# Side-chain substitutions in a nanobody against a SnoaL-like domain protein

Target, a SnoaL-like domain protein from Thalassovita: MPHPLDQFFAAWGRDDADAQGAAQRAALSAVLSPSCTYVDPNTPAPLAGAEAVIDYVSMFSTQMPGAAARVVTIDEHHGFARATVEFINNGAVMMRGQYFAELEGGTVSRLVGFTGMGDNL

Starting nanobody, numbered sequentially along the chain: QVQLVETGGGLVQPGGSLRLSCTASGFTFSNIGMTWYRQAPGKQRELVAVINYDGTEKNYTDSVRGRFTISRDNTKNMVYLQMNSLKPEDTAVYYCNVFMGNSWGQGTQVTVSS

Modelled complex:
Amino acid sequence: MPHPLDQFFAAWGRDDADAQGAAQRAALSAVLSPSCTYVDPNTPAPLAGAEAVIDYVSMFSTQMPGAAARVVTIDEHHGFARATVEFINNGAVMMRGQYFAELEGGTVSRLVGFTGMGDNL
Amino acid sequence: QVQLVETGGGLVQPGGSLRLSCTASGFTFSNIGMTWYRQAPGKQRELVAVINYDGTEKNYTDSVRGRFTISRDNTKNMVYLQMNSLKPEDTAVYYCNVFMGNSWGQGTQVTVSS
Repeated sequence: MPHPLDQFFAAWGRDDADAQGAAQRAALSAVLSPSCTYVDPNTPAPLAGAEAVIDYVSMFSTQMPGAAARVVTIDEHHGFARATVEFINNGAVMMRGQYFAELEGGTVSRLVGFTGMGDNL
Repeated sequence: QVQLVETGGGLVQPGGSLRLSCTASGFTFSNIGMTWYRQAPGKQRELVAVINYDGTEKNYTDSVRGRFTISRDNTKNMVYLQMNSLKPEDTAVYYCNVFMGNSWGQGTQVTVSS
């Protein structure tokens, strides 16, 4: 079974056949808790609720046709995960990030993203 | 807070060249991809070019491929757009942004007119 974080980041890539984003929104809704929160360096404030997170991802797909994301690695214990994520445009890795997540019953309840790998700290 | 300042726009004749610059601050520049967008009057903002975090991968919208070149200098926190063989349809306000960014600067006007 795909990990919830794999499903979440895979849904950042909108299929060409899904021009309105309905399938994308449904896939995101399936893996996010209703009250989830999300923050990354590009959010002006933490996003609160699954609908806000879904809108944010939908905007990414609209502004950057051909963009996608994927999880490279996941390390998890006690309902917390650390994931390395690659953001892709037309097959090229545009950036990498580290995400920290809280998981509740197979859904994602909190995401905190950082740019880069942190290996120069 | 992401801060972006675009410069280098101007009035140029068809076939001319311009180089746009973007000064970026408020984030770790070398960790993130950069983009150029443009918006013509009455149209939606459209993607022009992207460059990955270390400058090794670049891509362009079809209408500018072969004429425009995106580049970056991670030591100066700068991204550039070299625009050659300019056409009237390139007339727009040009914006830079971080990859995934949704905060916008003032942009820089490019006008291609005879």

All structures and binding effects described here were predicted, not measured.

## Round 1

Gly33→Lys in CDR1 was paired with Gly101→Phe in CDR3. Gly33 had grazed target Met94 and Met95, and Gly101 target Asn42 and Gln63. Predicted affinity was far lower than for the starting design, which served as the reference. No reliable pose emerged; one or both sites may have lacked room for a large side chain.

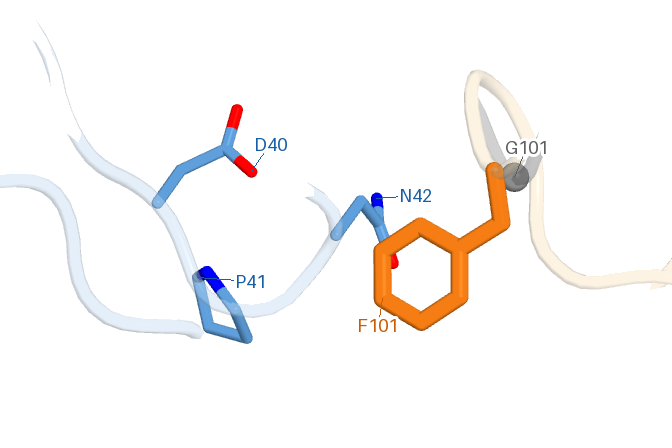
Gly101→Phe on the reference pose near target Asp40, Pro41 and Asn42, with the old residue gray, the new orange and the target blue. These views use one predicted model apiece and draw its polar contacts as dashes; the discussion ignores those that don't recur across predictions.

## Round 2

Gly33→Ala and Met34→Ala in CDR1 accompanied Asn102→Glu in CDR3. Met34 had made no steady contact, while Asn102 had rested against target Met59. Computed binding went down, and the pose was uncertain. Met34 normally faces a nanobody's core, so shortening it may have loosened CDR1.

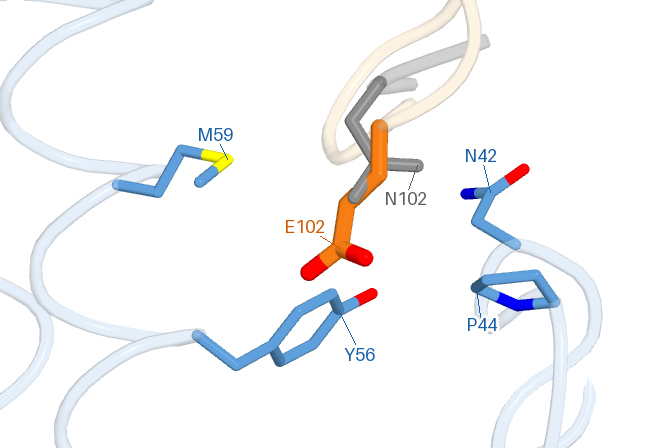
Asn102→Glu near target Asn42, Tyr56 and Met59.

## Round 3

This round combined Ile32→Pro in CDR1 with Tyr53→Ile and Asn59→Ser in CDR2. Ile32 had packed against target Met95, Tyr53 had hydrogen-bonded backbone to backbone with target Met94, and Asn59 had brushed target Asn89 and Asn90. The variant was inferior by the score. Its pose was unresolved, though proline could have distorted CDR1.

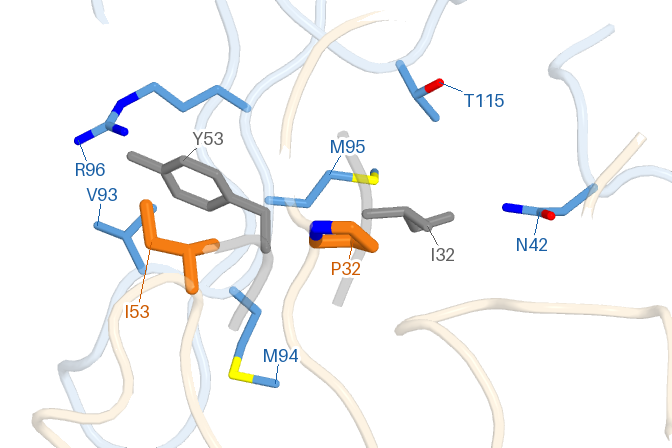
Tyr53→Ile and Ile32→Pro near target Met94, Met95 and Thr115.

## Round 4

Gly33→Arg came with Val98→Thr and Met100→Lys in CDR3. Like Gly33, Val98 had made only slight contact, in its case with target Asn42; Met100 had lain against target Trp12, Phe60 and Phe87. The set was predicted to impair binding severely. No dependable pose resulted, but burying lysine's charge among aromatic rings would probably be costly.

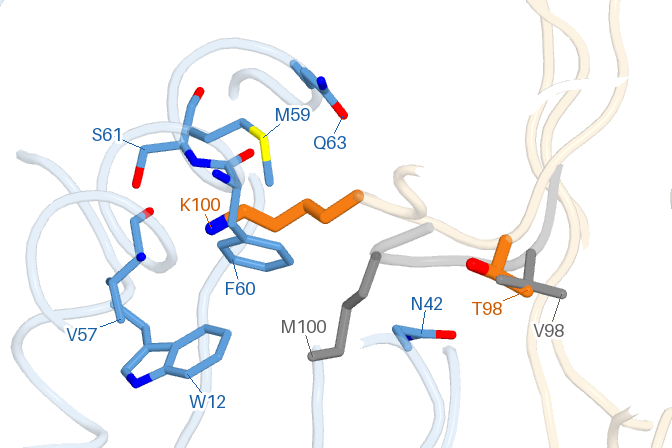
Met100→Lys and Val98→Thr on the reference pose near target Trp12, Asn42 and Phe60.

## Round 5

Val98→His and Phe99→His altered adjacent CDR3 residues. Phe99 had packed against target Phe60, Met64, Phe87, Asn89, Met94 and Met95, its backbone hydrogen-bonding to target Asn42. Computed binding fell sharply, with no trustworthy pose. A smaller, polar ring probably suited this largely hydrophobic site poorly.

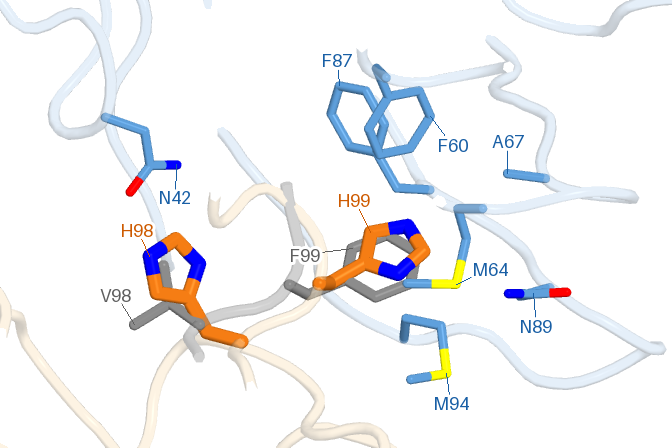
Phe99→His and Val98→His near target Phe60, Met64 and Phe87.

## Round 6

Tyr53→Arg changed the residue paired with the backbone of target Met94, and Val98→Ile the one skimming target Asn42. Predicted affinity was much lower. The pose was undetermined, although repulsion between binder Arg53 and nearby target Arg96 was one possible cause.

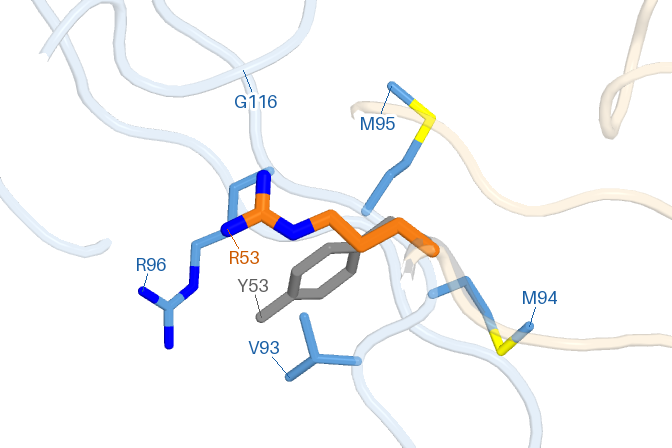
Tyr53→Arg on the reference pose near target Met94 and Arg96.

## Round 7

Thr35→Lys in CDR1 joined Asn52→Val and Asn59→Glu in CDR2. Thr35 had touched target Met64, while Asn52 had packed against target Met94 and hydrogen-bonded to the target Val93 backbone. The combination was predicted to destabilize the complex greatly, and it gave no clear pose. Crowding at position 35 or lost polarity at 52 might have contributed.

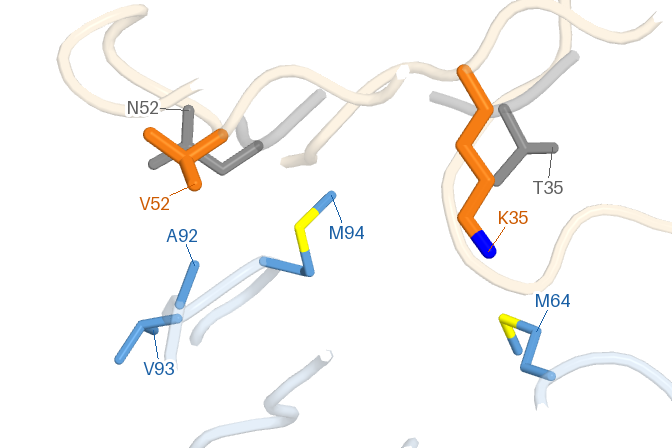
Asn52→Val and Thr35→Lys near target Met64, Val93 and Met94.

## Round 8

Gly33→Lys, Asn59→Ser and Met100→Lys changed two lightly touching residues and the methionine lying against the target's aromatic cluster. The variant was far inferior by the score. It could not be placed reliably; as before, lysines beside hydrophobic target residues were plausible liabilities.

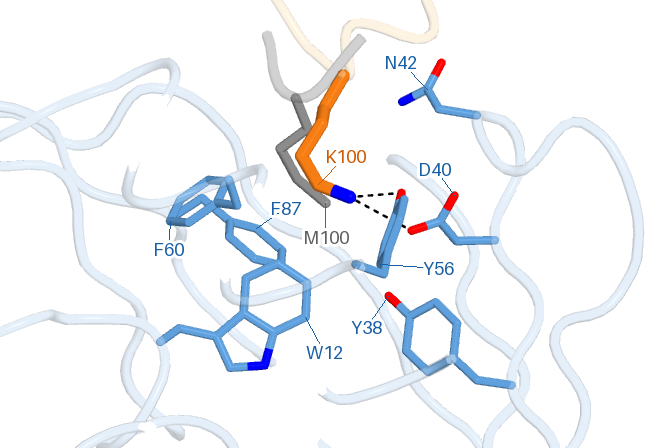
Met100→Lys near target Trp12, Phe60 and Phe87.

## Round 9

Thr35→Ile, Asn52→Asp and Phe99→Trp replaced residues that had contacted target Met64, target Met94 and, for Phe99, both. Computed binding went down steeply, leaving the pose in doubt. Added bulk or the new charge may have been hard to accommodate.

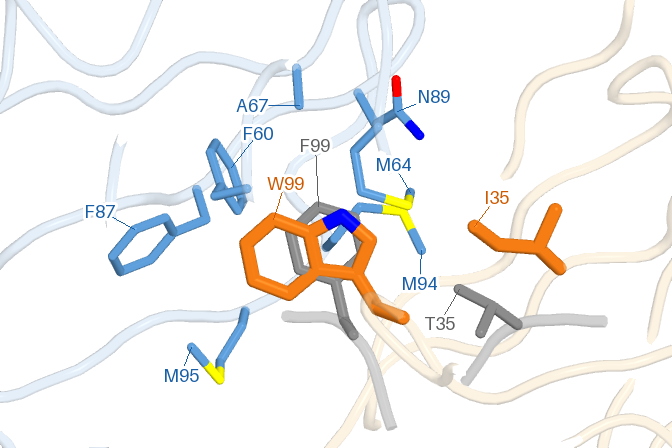
Phe99→Trp and Thr35→Ile near target Met64, Phe87 and Met94.

## Round 10

Gly33→Ile, Gly101→Ser and Asn102→Gly enlarged both glycines at the interface and removed the side chain touching target Met59. Predicted affinity was far lower, without a credible pose. Every variant replacing Gly33 had scored worse, suggesting little room there, although none changed it alone.

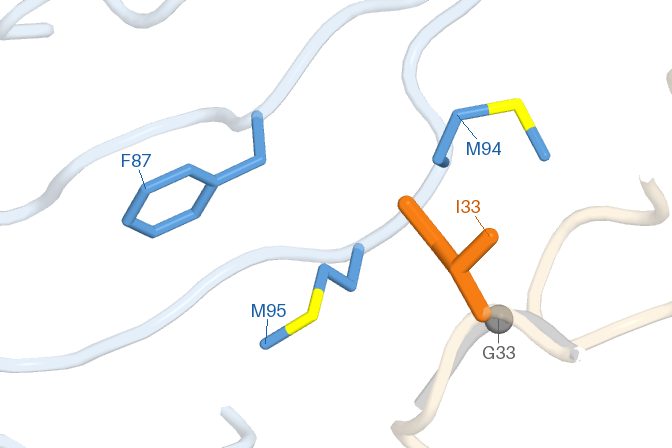
Gly33→Ile on the reference pose near target Phe87, Met94 and Met95.

## Round 11

Ile32→Pro, Ile51→Lys and Tyr53→Phe involved the contact with target Met95, a glancing CDR2 contact with target Met94, and the backbone pairing with that same residue. Together they were predicted to impair binding. The nanobody shifted: Pro32 only grazed target Asn42, Lys51 skimmed target Met95, and Phe53 had no steady partner. Proline, or lysine at a normally inward-facing position, may have reshaped the loops.

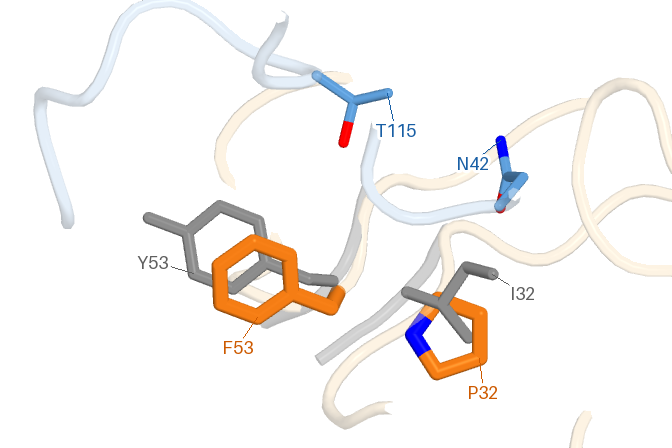
Ile32→Pro and Tyr53→Phe, with the old binder laid onto the new pose, and target Asn42 and Thr115.

## Round 12

Ile51→Trp was combined with Met100→Ile. Ile51 had scarcely reached target Met94, whereas Met100 had engaged target Trp12, Phe60 and Phe87. Computed binding went down. In a shifted pose, Trp51 still contributed little and Ile100 merely brushed target Asn42. Branched isoleucine perhaps lacked the reach to meet the aromatic cluster.

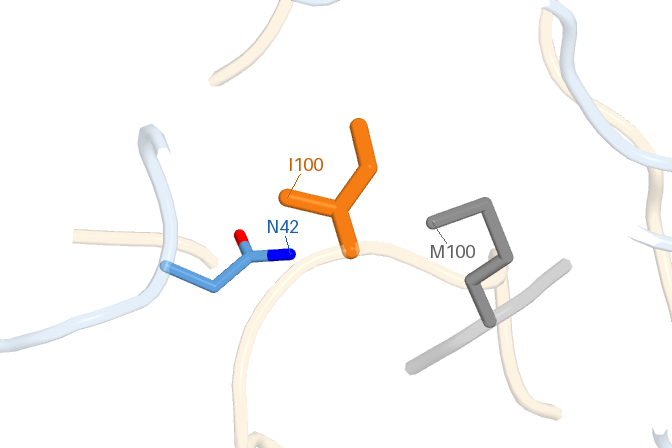
Met100→Ile near target Asn42, with the old binder laid onto the new pose.

## Round 13

Asn31→Glu in CDR1 accompanied Met100→Tyr at the aromatic cluster. Asn31 had packed against target Thr115 and Gly116 and hydrogen-bonded to the former's backbone. Predicted affinity was higher, and this variant became the reference.

Tyr100 kept methionine's aromatic partners, added target Ala67, and hydrogen-bonded to the target Ala68 backbone and, through its own backbone, to target Asn42. Glu31 hydrogen-bonded to target Asn120 but lay near the like-charged target Asp119. Ring-to-ring packing plausibly helped, though neither substitution was tested alone.

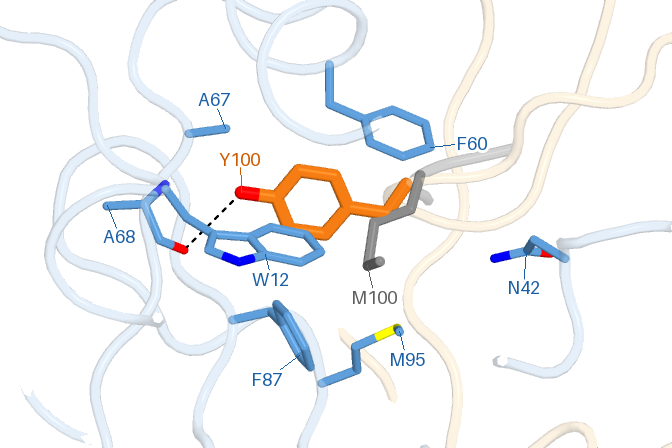
Met100→Tyr near target Trp12, Phe60, Ala68 and Phe87.

## Round 14

Glu31→Asp and Phe99→Trp were made in the new reference, where Glu31 had touched target Gly116 and Asn120, and Phe99 had sat among target Met64, Phe87, Ile88, Asn89, Met94 and Met95. The pair was predicted to destabilize the complex.

Asp31 formed a salt bridge with target Arg96, and Trp99 reached target Phe60 and Ala67. However, the pose moved, and binder framework residues Tyr37 and Leu47 lost, respectively, a hydrogen bond to target Gln63 and packing against target Met64. The larger ring may have displaced the nanobody.

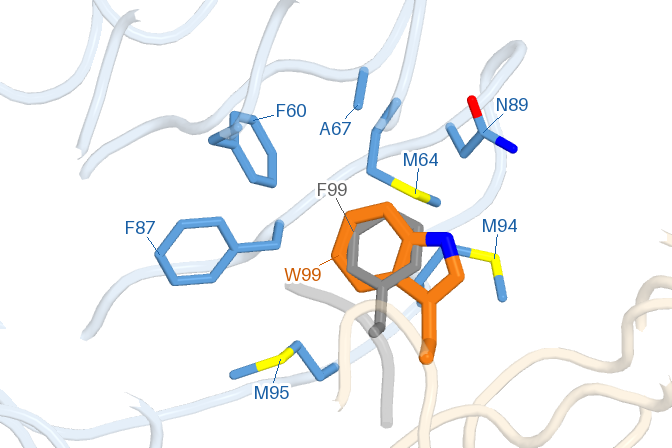
Phe99→Trp near target Phe60, Met64, Phe87 and Met95.

## Round 15

Ile32→Val, Asn52→Ser and Tyr53→Phe each trimmed a side chain. In the reference, Ile32 had touched target Thr115, and both CDR2 residues had engaged target Met94. The variant was superior by the score and became the reference.

Val32 contacted target Met95 as well as Thr115, while Ser52 and Phe53 preserved their predecessors' contacts. Binder Tyr37, Leu47 and Val50 gained packing against target Gln63, Pro65 and Asn89, respectively, and binder Glu31 no longer lay close to target Asp119. Smaller side chains may collectively have allowed a closer fit.

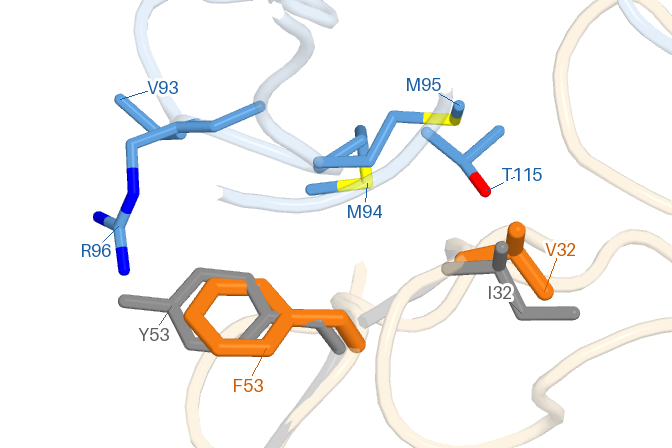
Tyr53→Phe and Ile32→Val near target Met94, Met95 and Thr115.

## Round 16

Phe53→Ile and Tyr100→His replaced two aromatic residues. Phe53 had paired with the target Met94 backbone, and Tyr100 had packed against target Trp12, Phe60, Met64, Phe87 and Met95. Computed binding dropped sharply.

His100 touched only target Asn42 and Phe60, Ile53 moved its backbone bond to target Val93, and binder Val32 lost its packing. Histidine probably filled the aromatic site poorly, though the altered backbone pairing could also have mattered.

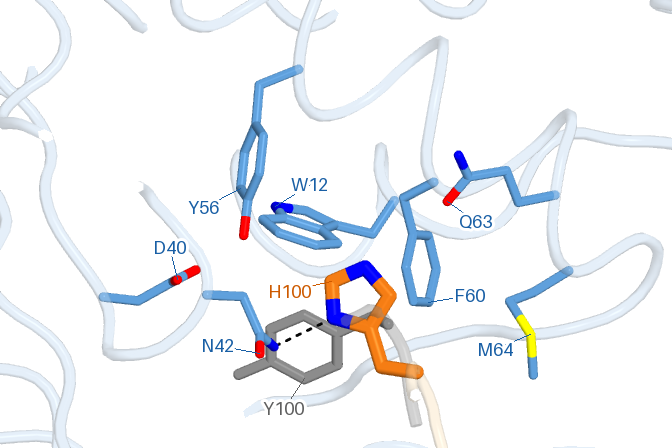
Tyr100→His near target Trp12, Asn42 and Phe60.

## Round 17

Ile51→Gly, Phe53→Ser and Asn59→Phe all lay in CDR2. Ile51 had grazed target Met94, Phe53 had bonded to its backbone, and Asn59 had skimmed target Asn89 and Asn90. Predicted affinity was lower, so the reference stood.

Ser53 kept the backbone bond and Phe59 packed against target Asn90, but binder Gly33 lost its own backbone bond to target Met94. Removing two large side chains may have left the loops less well supported.

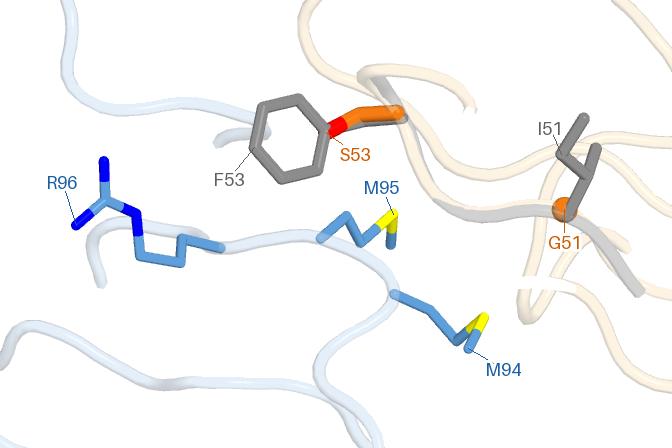
Phe53→Ser and Ile51→Gly near target Met94, Met95 and Arg96.

## What the predictions favored

The best design came from round 15 and carried Asn31→Glu, Ile32→Val, Asn52→Ser, Tyr53→Phe and Met100→Tyr. Its predicted affinity was far higher than at the start, and its interface was modelled with confidence.

Final nanobody: QVQLVETGGGLVQPGGSLRLSCTASGFTFSEVGMTWYRQAPGKQRELVAVISFDGTEKNYTDSVRGRFTISRDNTKNMVYLQMNSLKPEDTAVYYCNVFYGNSWGQGTQVTVSS

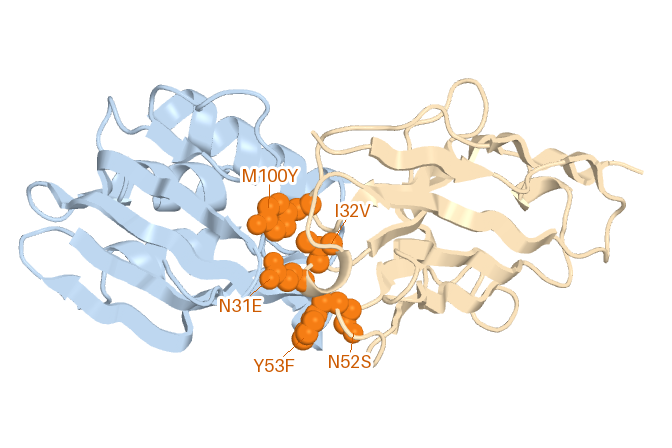
The final complex, with the target pale blue, the binder pale orange and the substituted side chains as orange spheres.

The predictions favored two aromatic anchors in CDR3: Phe99 among target Met64, Phe87, Met94 and Met95, and Tyr100 against target Trp12, Phe60 and Phe87. They also favored backbone pairing with target Met94 through binder Gly33 and Phe53, flanked by compact Val32 and Ser52. Binder Glu31 supplied a hydrogen bond to target Thr115, and framework Tyr37 one to the target Gln63 backbone.

Substitutions to avoid appeared to include histidine or tryptophan at binder position 99; lysine, isoleucine or histidine at 100; proline at 32; and the tested replacements of Gly33, Thr35, Ile51 and Val98. Because substitutions always came in groups, these preferences remained inferences about individual positions.